The target is large ribosomal subunit protein mL53 from Ostreidae.

Target sequence: MKAKGVAINFFTKHITLKPVKQIKFSFDPYKNGVRSIREMMCIVSSPKMIKTNQNVVTKVDIKSDRSSPQMKLDFSDGQTVIFKTENLSTMTIVQKFAKLCRERAEKVTIGESAIFASAKPGKLGKKK

Starting nanobody, numbered sequentially along its chain: QVQLVESGGGVVQPGRSLRLSCAASGFTFSIYIMGWYRQAPGKQRELVASIVIPFGQINYADSVKGRFTISRDNSKNTMYLQMNSLKPEDTAVYYCARFGLSLSDDPDQDDYWGQGTQVTVSS

In silico complex, binder last:
């Protein structure tokens, strides 16, 4: 494995796809500036990443109109994040992707703990 | 090493059919995109049809939808383009392409093109 692949594996080894519902890759392979989105396809489709969530739907939309590449993340919480990858390095995308996944996994854990721990009167006192 | 060998081109009359084949060797376990491109004289190379391996998602150029069908035979590592109802506008050199997806130091070197096969549609 080349040095770049070792660095990418290091950053991705703790990523979980559990909060991810769907990933859509849209790009024109003939256009310049698609190296990073193609590498992200490889990373998220690897056996290691698939093992973290086998239910993620991966869609690939191959363009021929030289449109700018996009990686669209649909999360289970209903939020959507779009990476416009043309001018982003693969490492930048991996780092932001890992942060987004980690934050959503932590939010669920914190939210569940906060609900049980706080039992706030406001929740019980919803106005009719 | 990935190698792509096209075959099946020729000269045909309008309305006839051809089937192009692209035999690939050096198969990898990563995902990749196989595609047919064409280039007519004086024009830019354009996508005709593509398929994403292993997911099977297919795209066609609007100009060929309903007439062309991309398929593959996993046992032979071969991709096909069935071209029906051929028109003079389909005359071009047709190229098989593979856009590999690996974490190599230079993933752009995973792009492979065949030598091209001529398709000529004339009365």
């Amino acid at each position: 494995m080349k040095a770049k692949g070792v660095a990418i594996n290091f950053f991705t080894k703790h990523i979980t796809l559990k909060p991810v519902k769907q990933i859509k890759f849209s790009f024109d392979p003939y256009k310049n500036g698609v190296r990073s989105i193609r590498e992200m396809m490889c990373i998220v489709s690897s056996p290691k990443m698939i093992k973290t969530n086998q239910n993620v739907v991966t869609k690939v939309d191959i363009k021929s109109d030289r449109s700018s590449p996009q990686m669209k993340l649909d999360f289970s919480d209903g939020q959507t994040v779009i990476f416009k990858t043309e001018n982003l390095s693969t490492m930048t995308i991996v780092q932001k992707f890992a942060k987004l996944c980690r934050e959503r996994a932590e939010k669920v854990t914190i939210g569940e703990s906060a609900i049980f721990a706080s039992a706030k009167p406001g929740k019980l006192g919803k106005k009719k | 090493q990935v190698q792509l060998v096209e075959s099946g081109g020729g000269v045909v009359q309008p309305g006839r059919s051809l089937r192009l084949s692209c035999a690939a060797s050096g198969f990898t376990f990563s995902i990749y995109i196989m595609g047919w491109y064409r280039q007519a004289p004086g024009k830019q190379r354009e996508l005709v049809a593509s398929i994403v391996i292993p997911f099977g998602q297919i795209n066609y150029a609007d100009s060929v939808k309903g007439r062309f069908t991309i398929s593959r035979d996993n046992s032979k590592n071969t991709m096909y383009l069935q071209m029906n109802s051929l028109k003079p506008e389909d005359t071009a050199v047709y190229y098989c392409a593979r856009f590999g997806l690996s974490l190599s130091d230079d993933p752009d070197q995973d792009d492979y093109w065949g030598q091209g096969t001529q398709v000529t549609v004339s009365s």

Every structure and effect on binding here is a computed prediction, presumably a reasonable guess, and none is measured.

## Mutant 1

Do I33F, F55N, Q57W and P107D cost us anything in binding to the target?

Yes, predicted binding falls far below that of the parent, meaning the best design so far, here the starting nanobody. In the parent, I33 of CDR1 rests against target F27 and I62. In CDR2, F55 meets target S45, while Q57 lies against target K59 and hydrogen bonds to the strand backbone at T58 and V60. P107 of CDR3 only grazes target R35. The mutant has no reliable bound structure, and no single swap can be blamed.

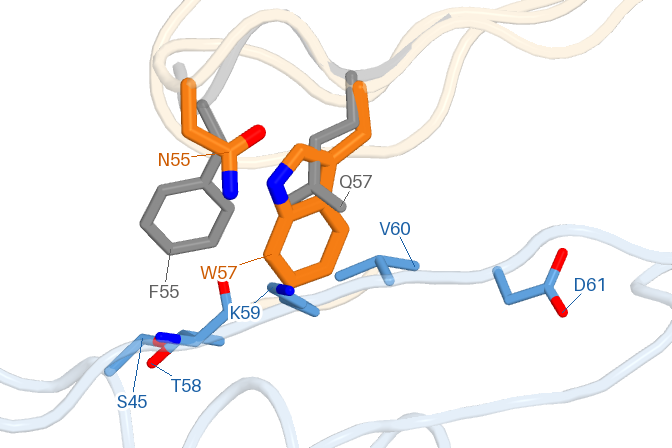
Q57W and F55N are laid onto the parent's pose near target S45, T58, K59 and V60, with old side chains gray, new ones orange and target residues blue. Throughout, dashed lines are the polar contacts of just the one model drawn; the text goes by what most predictions agree on, which may be fewer bonds.

## Mutant 2

Is I33F alone something I'd regret ordering, binding-wise?

Probably; predicted binding gets worse. The parent's isoleucine sits against two hydrophobic strand residues, target F27 and I62. Phenylalanine is also hydrophobic but longer and flatter, so it may fit that spot poorly. This is only an inference, since the mutant cannot be placed on the target with confidence.

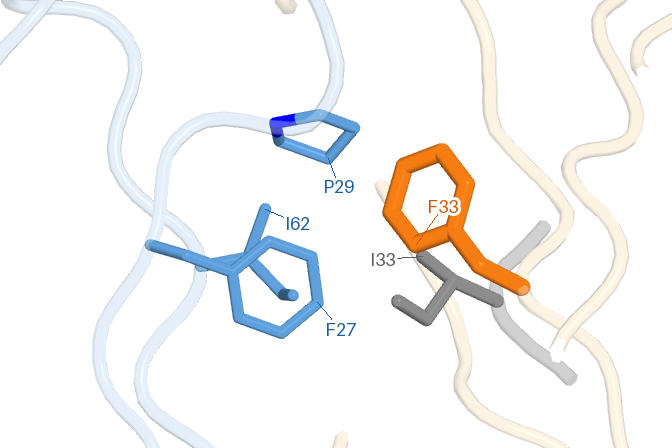
I33F is shown with target F27, P29 and I62.

## Mutant 3

Might you tell me whether S102Y makes this a weaker binder?

Yes, it is predicted to be much weaker. S102 of CDR3 only brushes E39 and C42 on a target helix. A large ring may be hard to accommodate in this version of the loop, but there is no dependable model of the mutant complex to confirm it.

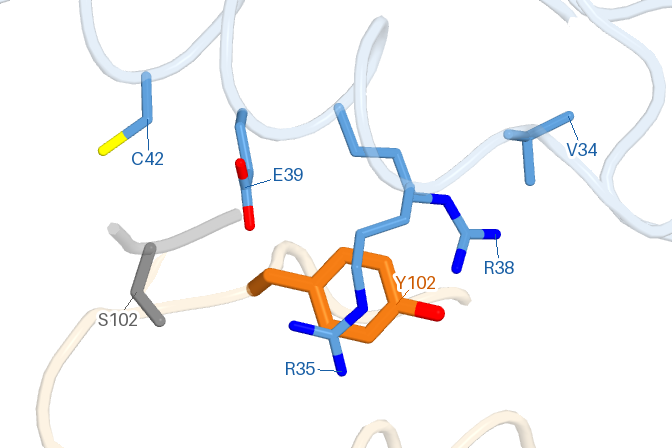
S102Y is shown with target R35, R38, E39 and C42.

## Mutant 4

Is it correct to say that the mutant with Q57I, N59E, F99V and D105E outperforms the parent?

No, it is predicted to underperform badly, and its position on the target is uncertain. Isoleucine cannot make the side-chain hydrogen bonds that Q57 offers the target strand. N59 of CDR2 lies at the edge of target V60, D61 and I62, where glutamate might be repelled by D61. In CDR3, F99 leans on target P29 and D105 on target K2. Any of these swaps could contribute to the loss.

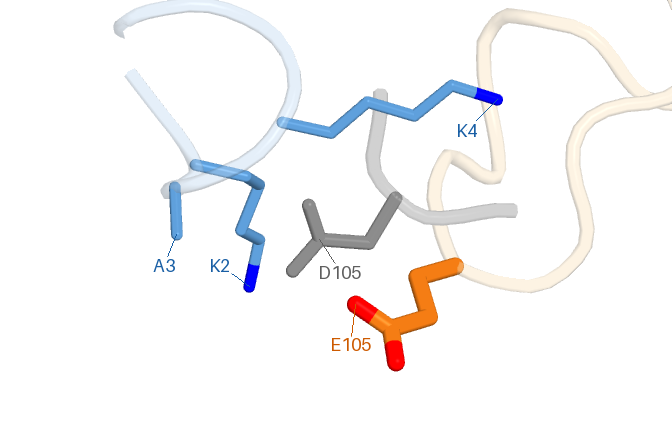
D105E is laid onto the parent's pose beside target K2, A3 and K4.

## Mutant 5

What is the impact of G56N on binding strength?

Predicted binding strength increases, and G56N is carried forward in the new parent. Neither glycine nor asparagine at this CDR2 position keeps a steady contact with the target, so direct contacts do not explain the gain. The swap may influence the shape of the loop between binder F55 and Q57.

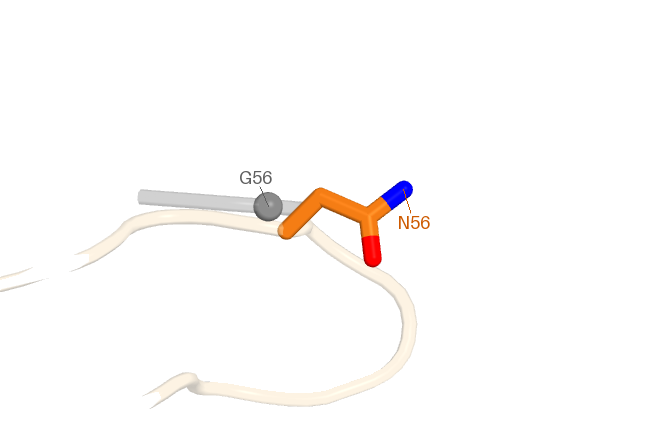
G56N is shown with no target residue close enough to draw.

## Mutant 6

Could you say whether the binder attaches better after I33W, L101D, S102N and D105T?

No, it is expected to attach far less well. In the parent, L101 of CDR3 nestles against target R38 and M41, S102 makes a backbone hydrogen bond to target R35, and D105 touches target K4. Aspartate at 101 gives up a hydrophobic side chain, and tryptophan at 33 may crowd target F27 and I62. No trustworthy complex emerges to help separate these possibilities.

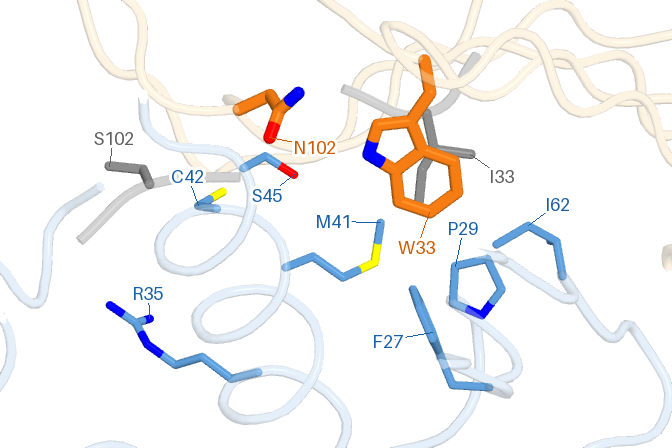
I33W and S102N are shown with target F27, R35, C42 and I62.

## Mutant 7

Do F55S, N59H, D110W and D111R cost us any binding?

Yes, a great deal of predicted binding is lost. The parent's CDR3 pairs D110 with target R35 and D111 with target R38 in salt bridges. The swaps remove both negative charges and add a positive one, which probably suits these arginines poorly. They also replace F55, which lies against target S45 and T58, and N59, which lies against target I62. Where the new side chains settle is unresolved.

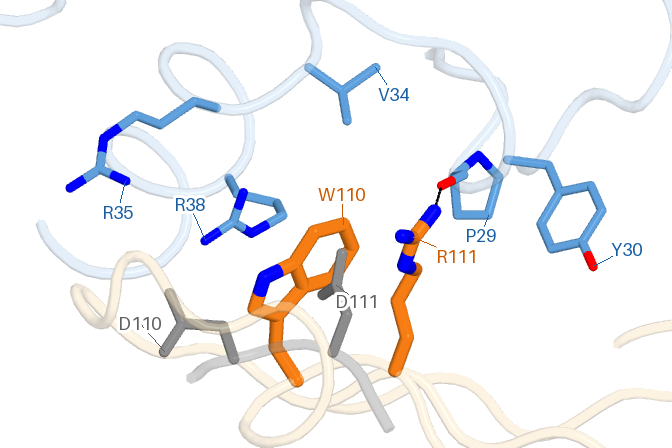
D110W and D111R are shown with target P29, Y30, R35 and R38.

## Mutant 8

Would I regret ordering I31L, I33V, G100K and P107L together?

Probably; computed binding gets much worse. In the parent, I31 of CDR1 touches target S45, P107 rests on target R35, and G100 of CDR3 makes a backbone hydrogen bond to target R38. Lysine would bring bulk and positive charge near that arginine, while valine at 33 offers less surface to target F27 and I62. Both explanations are tentative, as the mutant finds no convincing placement.

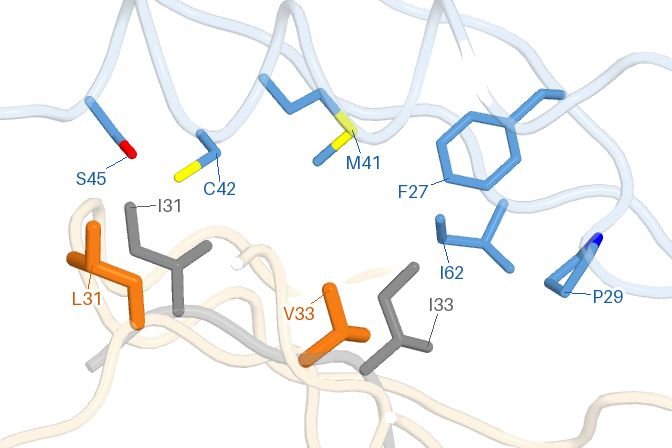
I33V and I31L are shown with target F27, S45 and I62.

## Mutant 9

I was wondering, does S50E make this a weaker binder?

Yes, a far weaker one in the prediction. S50 of CDR2 just reaches target I62. Glutamate would put a longer, charged group beside that hydrophobic residue, where shedding water could be costly, although the modelled complex is too uncertain to show it.

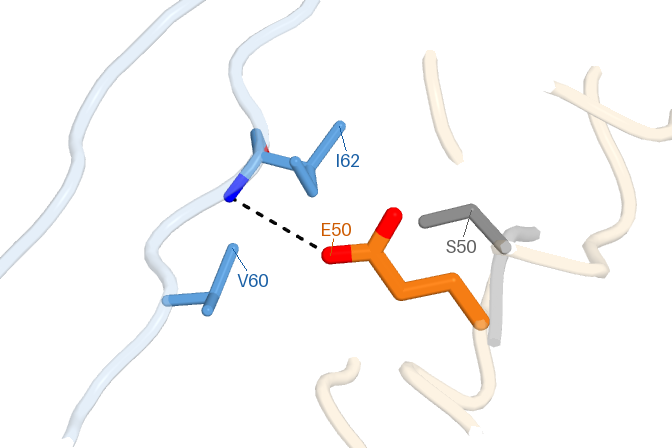
S50E is shown with target V60 and I62.

## Mutant 10

Is it fair to say that the mutant with S30N, G100P, S102Y and P107S outperforms the parent?

No, it underperforms in predicted binding. Proline at 100 keeps the backbone hydrogen bond to target R38, and position 30 of CDR1 makes no lasting contact either way. The clearest losses gather around target R35: Y102 gives up serine's backbone bond to it and only skims target E39 and C42, S107 loses proline's contact, and binder D110 loses its salt bridge. Binder I31 also leaves target S45. A new backbone hydrogen bond from framework L47 to target S64 apparently does not compensate.

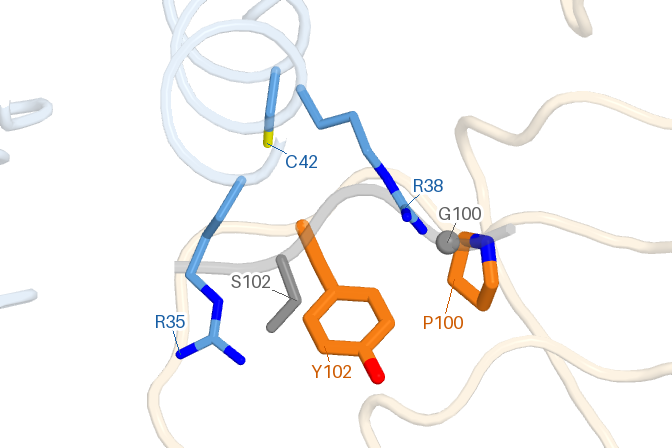
S102Y and G100P are shown with target R35, R38 and C42.

## Mutant 11

How does L101W affect binding strength?

Modelled binding strength increases, so L101W joins G56N in the parent. Tryptophan keeps leucine's contacts with target R38 and M41 and extends along the helix to C42 and S45. That wider coverage seems to outweigh the contacts lost elsewhere: binder I31 with target S45, binder L103 with target I8, and binder P107 with target R35.

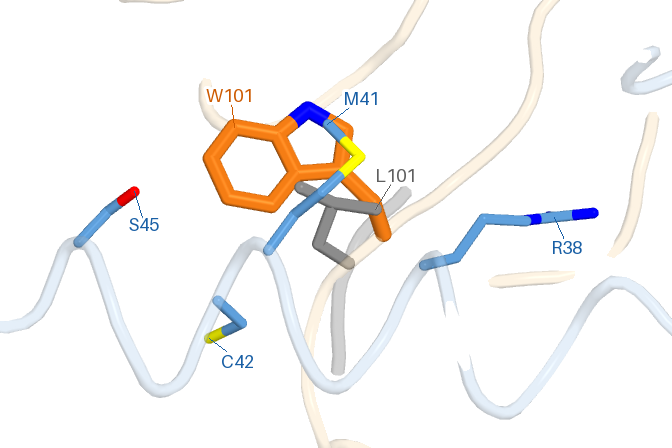
L101W is shown with target R38, M41, C42 and S45.

## Mutant 12

Could you tell me whether the binder attaches better after G100E?

No, it is predicted to attach much less well. An acid near target R38 might seem attractive, but the parent's glycine bonds to that residue through the backbone, and the mutant yields no credible bound arrangement. Proline keeps that bond in mutant 10, while lysine belongs to the heavily weakened mutant 8. The position may therefore tolerate long, charged side chains poorly, whatever their sign.

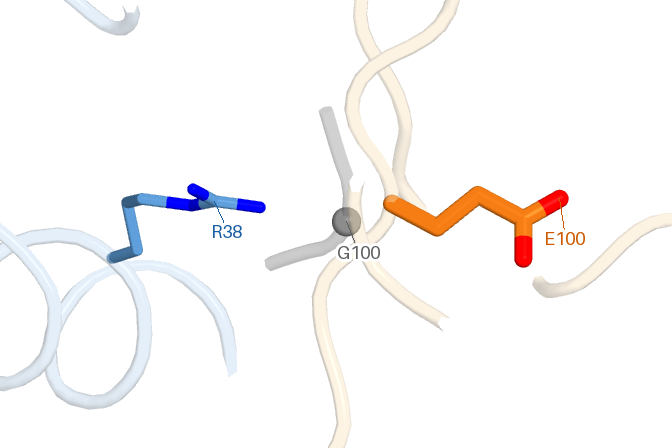
G100E is shown with target R38.

## Mutant 13

Does S102Y cost us anything now that the parent carries N56 and W101?

Yes, predicted binding drops sharply. Serine makes only glancing contact with target E39 and C42, and with tyrosine the binder again cannot be positioned reliably. Losing such light contacts hardly explains the drop, so crowding or a change in loop shape seems more likely.

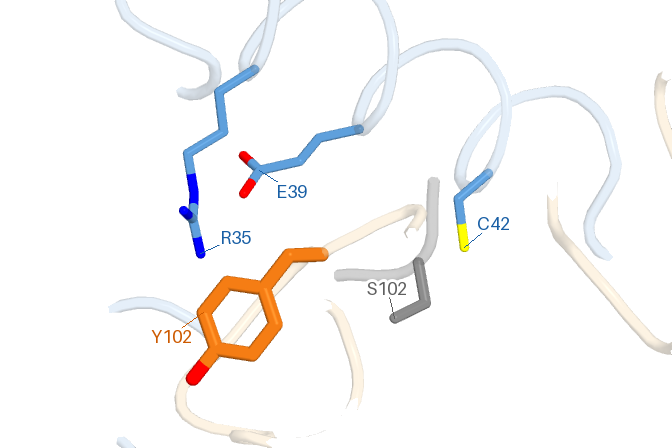
S102Y is shown with target R35, E39 and C42.

## Mutant 14

Is the combination of I31N, W101L, S102Y and S104G something I'd regret ordering?

No, it greatly improves predicted binding and becomes the parent. In CDR3, S104 only grazes target R35, whereas G104 makes a backbone hydrogen bond to target E39. Binder Q109 now lies against target R35 and forms a backbone hydrogen bond to R38. Binder F55 gains target M41, although binder I33 loses target I62.

The restored L101 holds target R38 and M41 but gives up C42 and S45. Y102 touches target E39 and C42 as lightly as serine does, and position 31 has no steady contact before or after. Flexible glycine may let the loop settle against the helix and accommodate the tyrosine, but no mutant isolates S104G, so the credit belongs to the whole set.

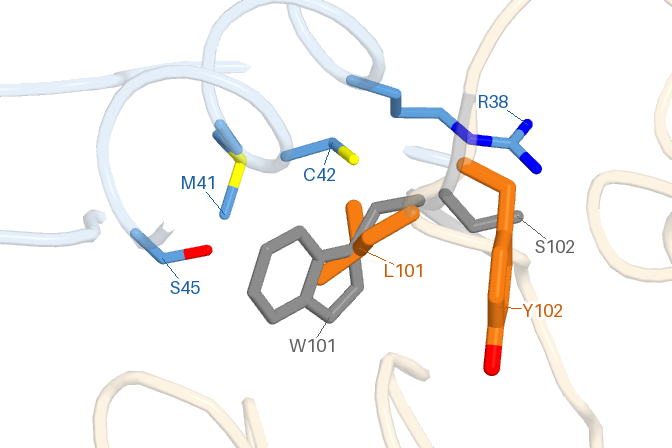
W101L and S102Y are shown with target R38, M41, C42 and S45.

## Mutant 15

Might you tell me if L101Y weakens this binder?

Yes, it is computed to be far weaker. Tyrosine keeps leucine's contacts with target R38 and M41 and adds C42, so the contacts do not account for the loss. Size alone is a poor explanation too, given the predicted gain with tryptophan in an earlier parent. The polar hydroxyl may be unwelcome here, or the altered CDR3 may have less room for a ring.

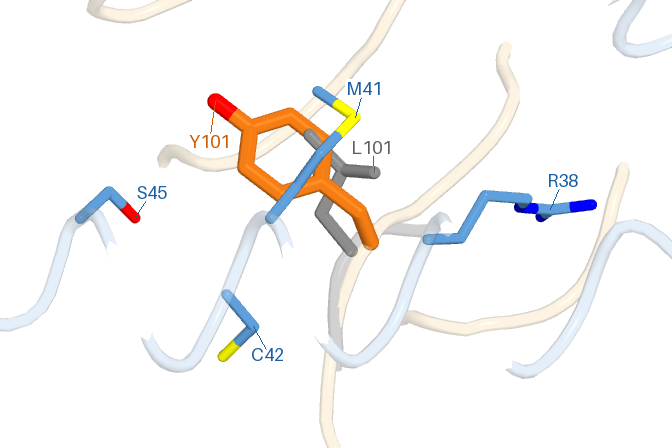
L101Y is shown with target R38, M41, C42 and S45.

## Mutant 16

Is it correct to say that the mutant with P54R, D106Y, Q109D and D111N outperforms the parent?

No, it is predicted to underperform by a wide margin. N111 lacks the charge for D111's salt bridge with target R38 and only brushes that residue and P29. D109 keeps just a faint touch on target R35 and R38, in place of glutamine's packing and backbone bond. Position 106, also in CDR3, makes no steady contact in either form.

In CDR2, R54 packs against and hydrogen bonds to target S45, which proline scarcely reaches. Binder I33 and S50 gain contact with target I62, while binder V52 loses target V60. The loosened hold on the target's arginines plausibly outweighs the gains, though the swaps are not tested separately.

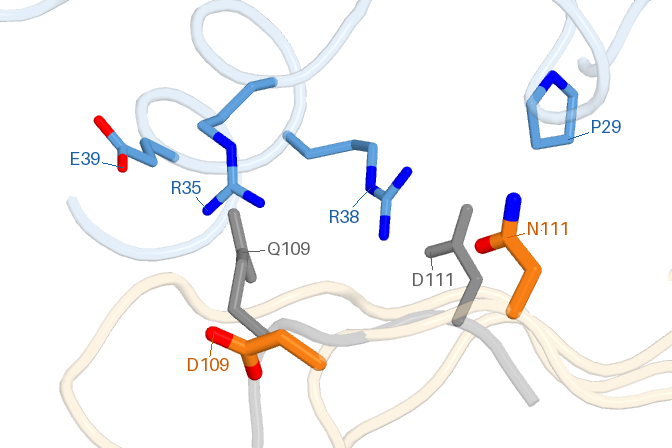
Q109D and D111N are shown with target P29, R35, R38 and E39.

## The design and its target

The best design overall is mutant 14, which is predicted to bind far better than the start and has a confidently modelled interface. It differs from the start by I31N, G56N, S102Y and S104G.

Final sequence: QVQLVESGGGVVQPGRSLRLSCAASGFTFSNYIMGWYRQAPGKQRELVASIVIPFNQINYADSVKGRFTISRDNSKNTMYLQMNSLKPEDTAVYYCARFGLYLGDDPDQDDYWGQGTQVTVSS

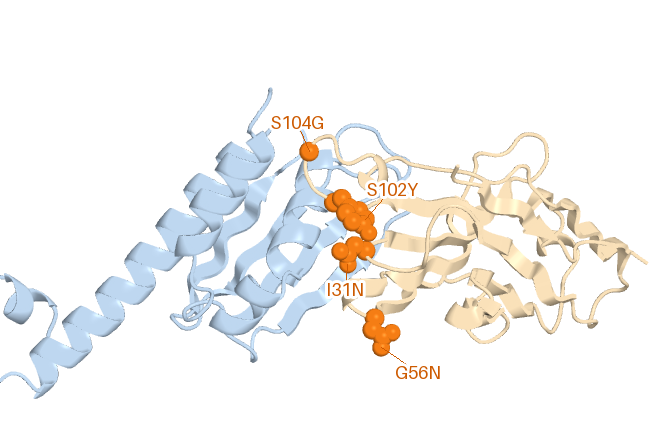
The whole final complex is shown with the target pale blue, the binder pale orange and the side chains that differ from the start as orange spheres.

Along the target helix from R35 to S45, the predictions favor a CDR3 that combines backbone hydrogen bonds, hydrophobic packing and complementary charge. Binder G100 and G104 bond to target R38 and E39, Q109 engages target R35 and R38, and acidic D111 pairs with R38. Binder L103 covers target E39, C42 and I43. Position 101 suits a hydrophobic side chain against target R38 and M41: leucine in the final loop, or tryptophan in an earlier one.

On the target's strands, they favor aliphatic binder residues at I33, L47 and V52, aromatic F55 reaching from strand to helix, and the amides Q57 and N59 bonding to the target backbone. Binder F99 and framework R45 and W113 cover the target loop at P29 and Y30. Asparagine is preferred over glycine at binder position 56, despite making no steady contact.

The predictions disfavor glutamate at binder positions 50 and 100, phenylalanine at 33, and tyrosine at 101 in the final loop. Combined swaps also caution, less directly, against giving up F55, Q57 or the negative charge at 111. S102Y is best avoided as a lone swap, since it appears in a favored design only together with I31N, W101L and S104G.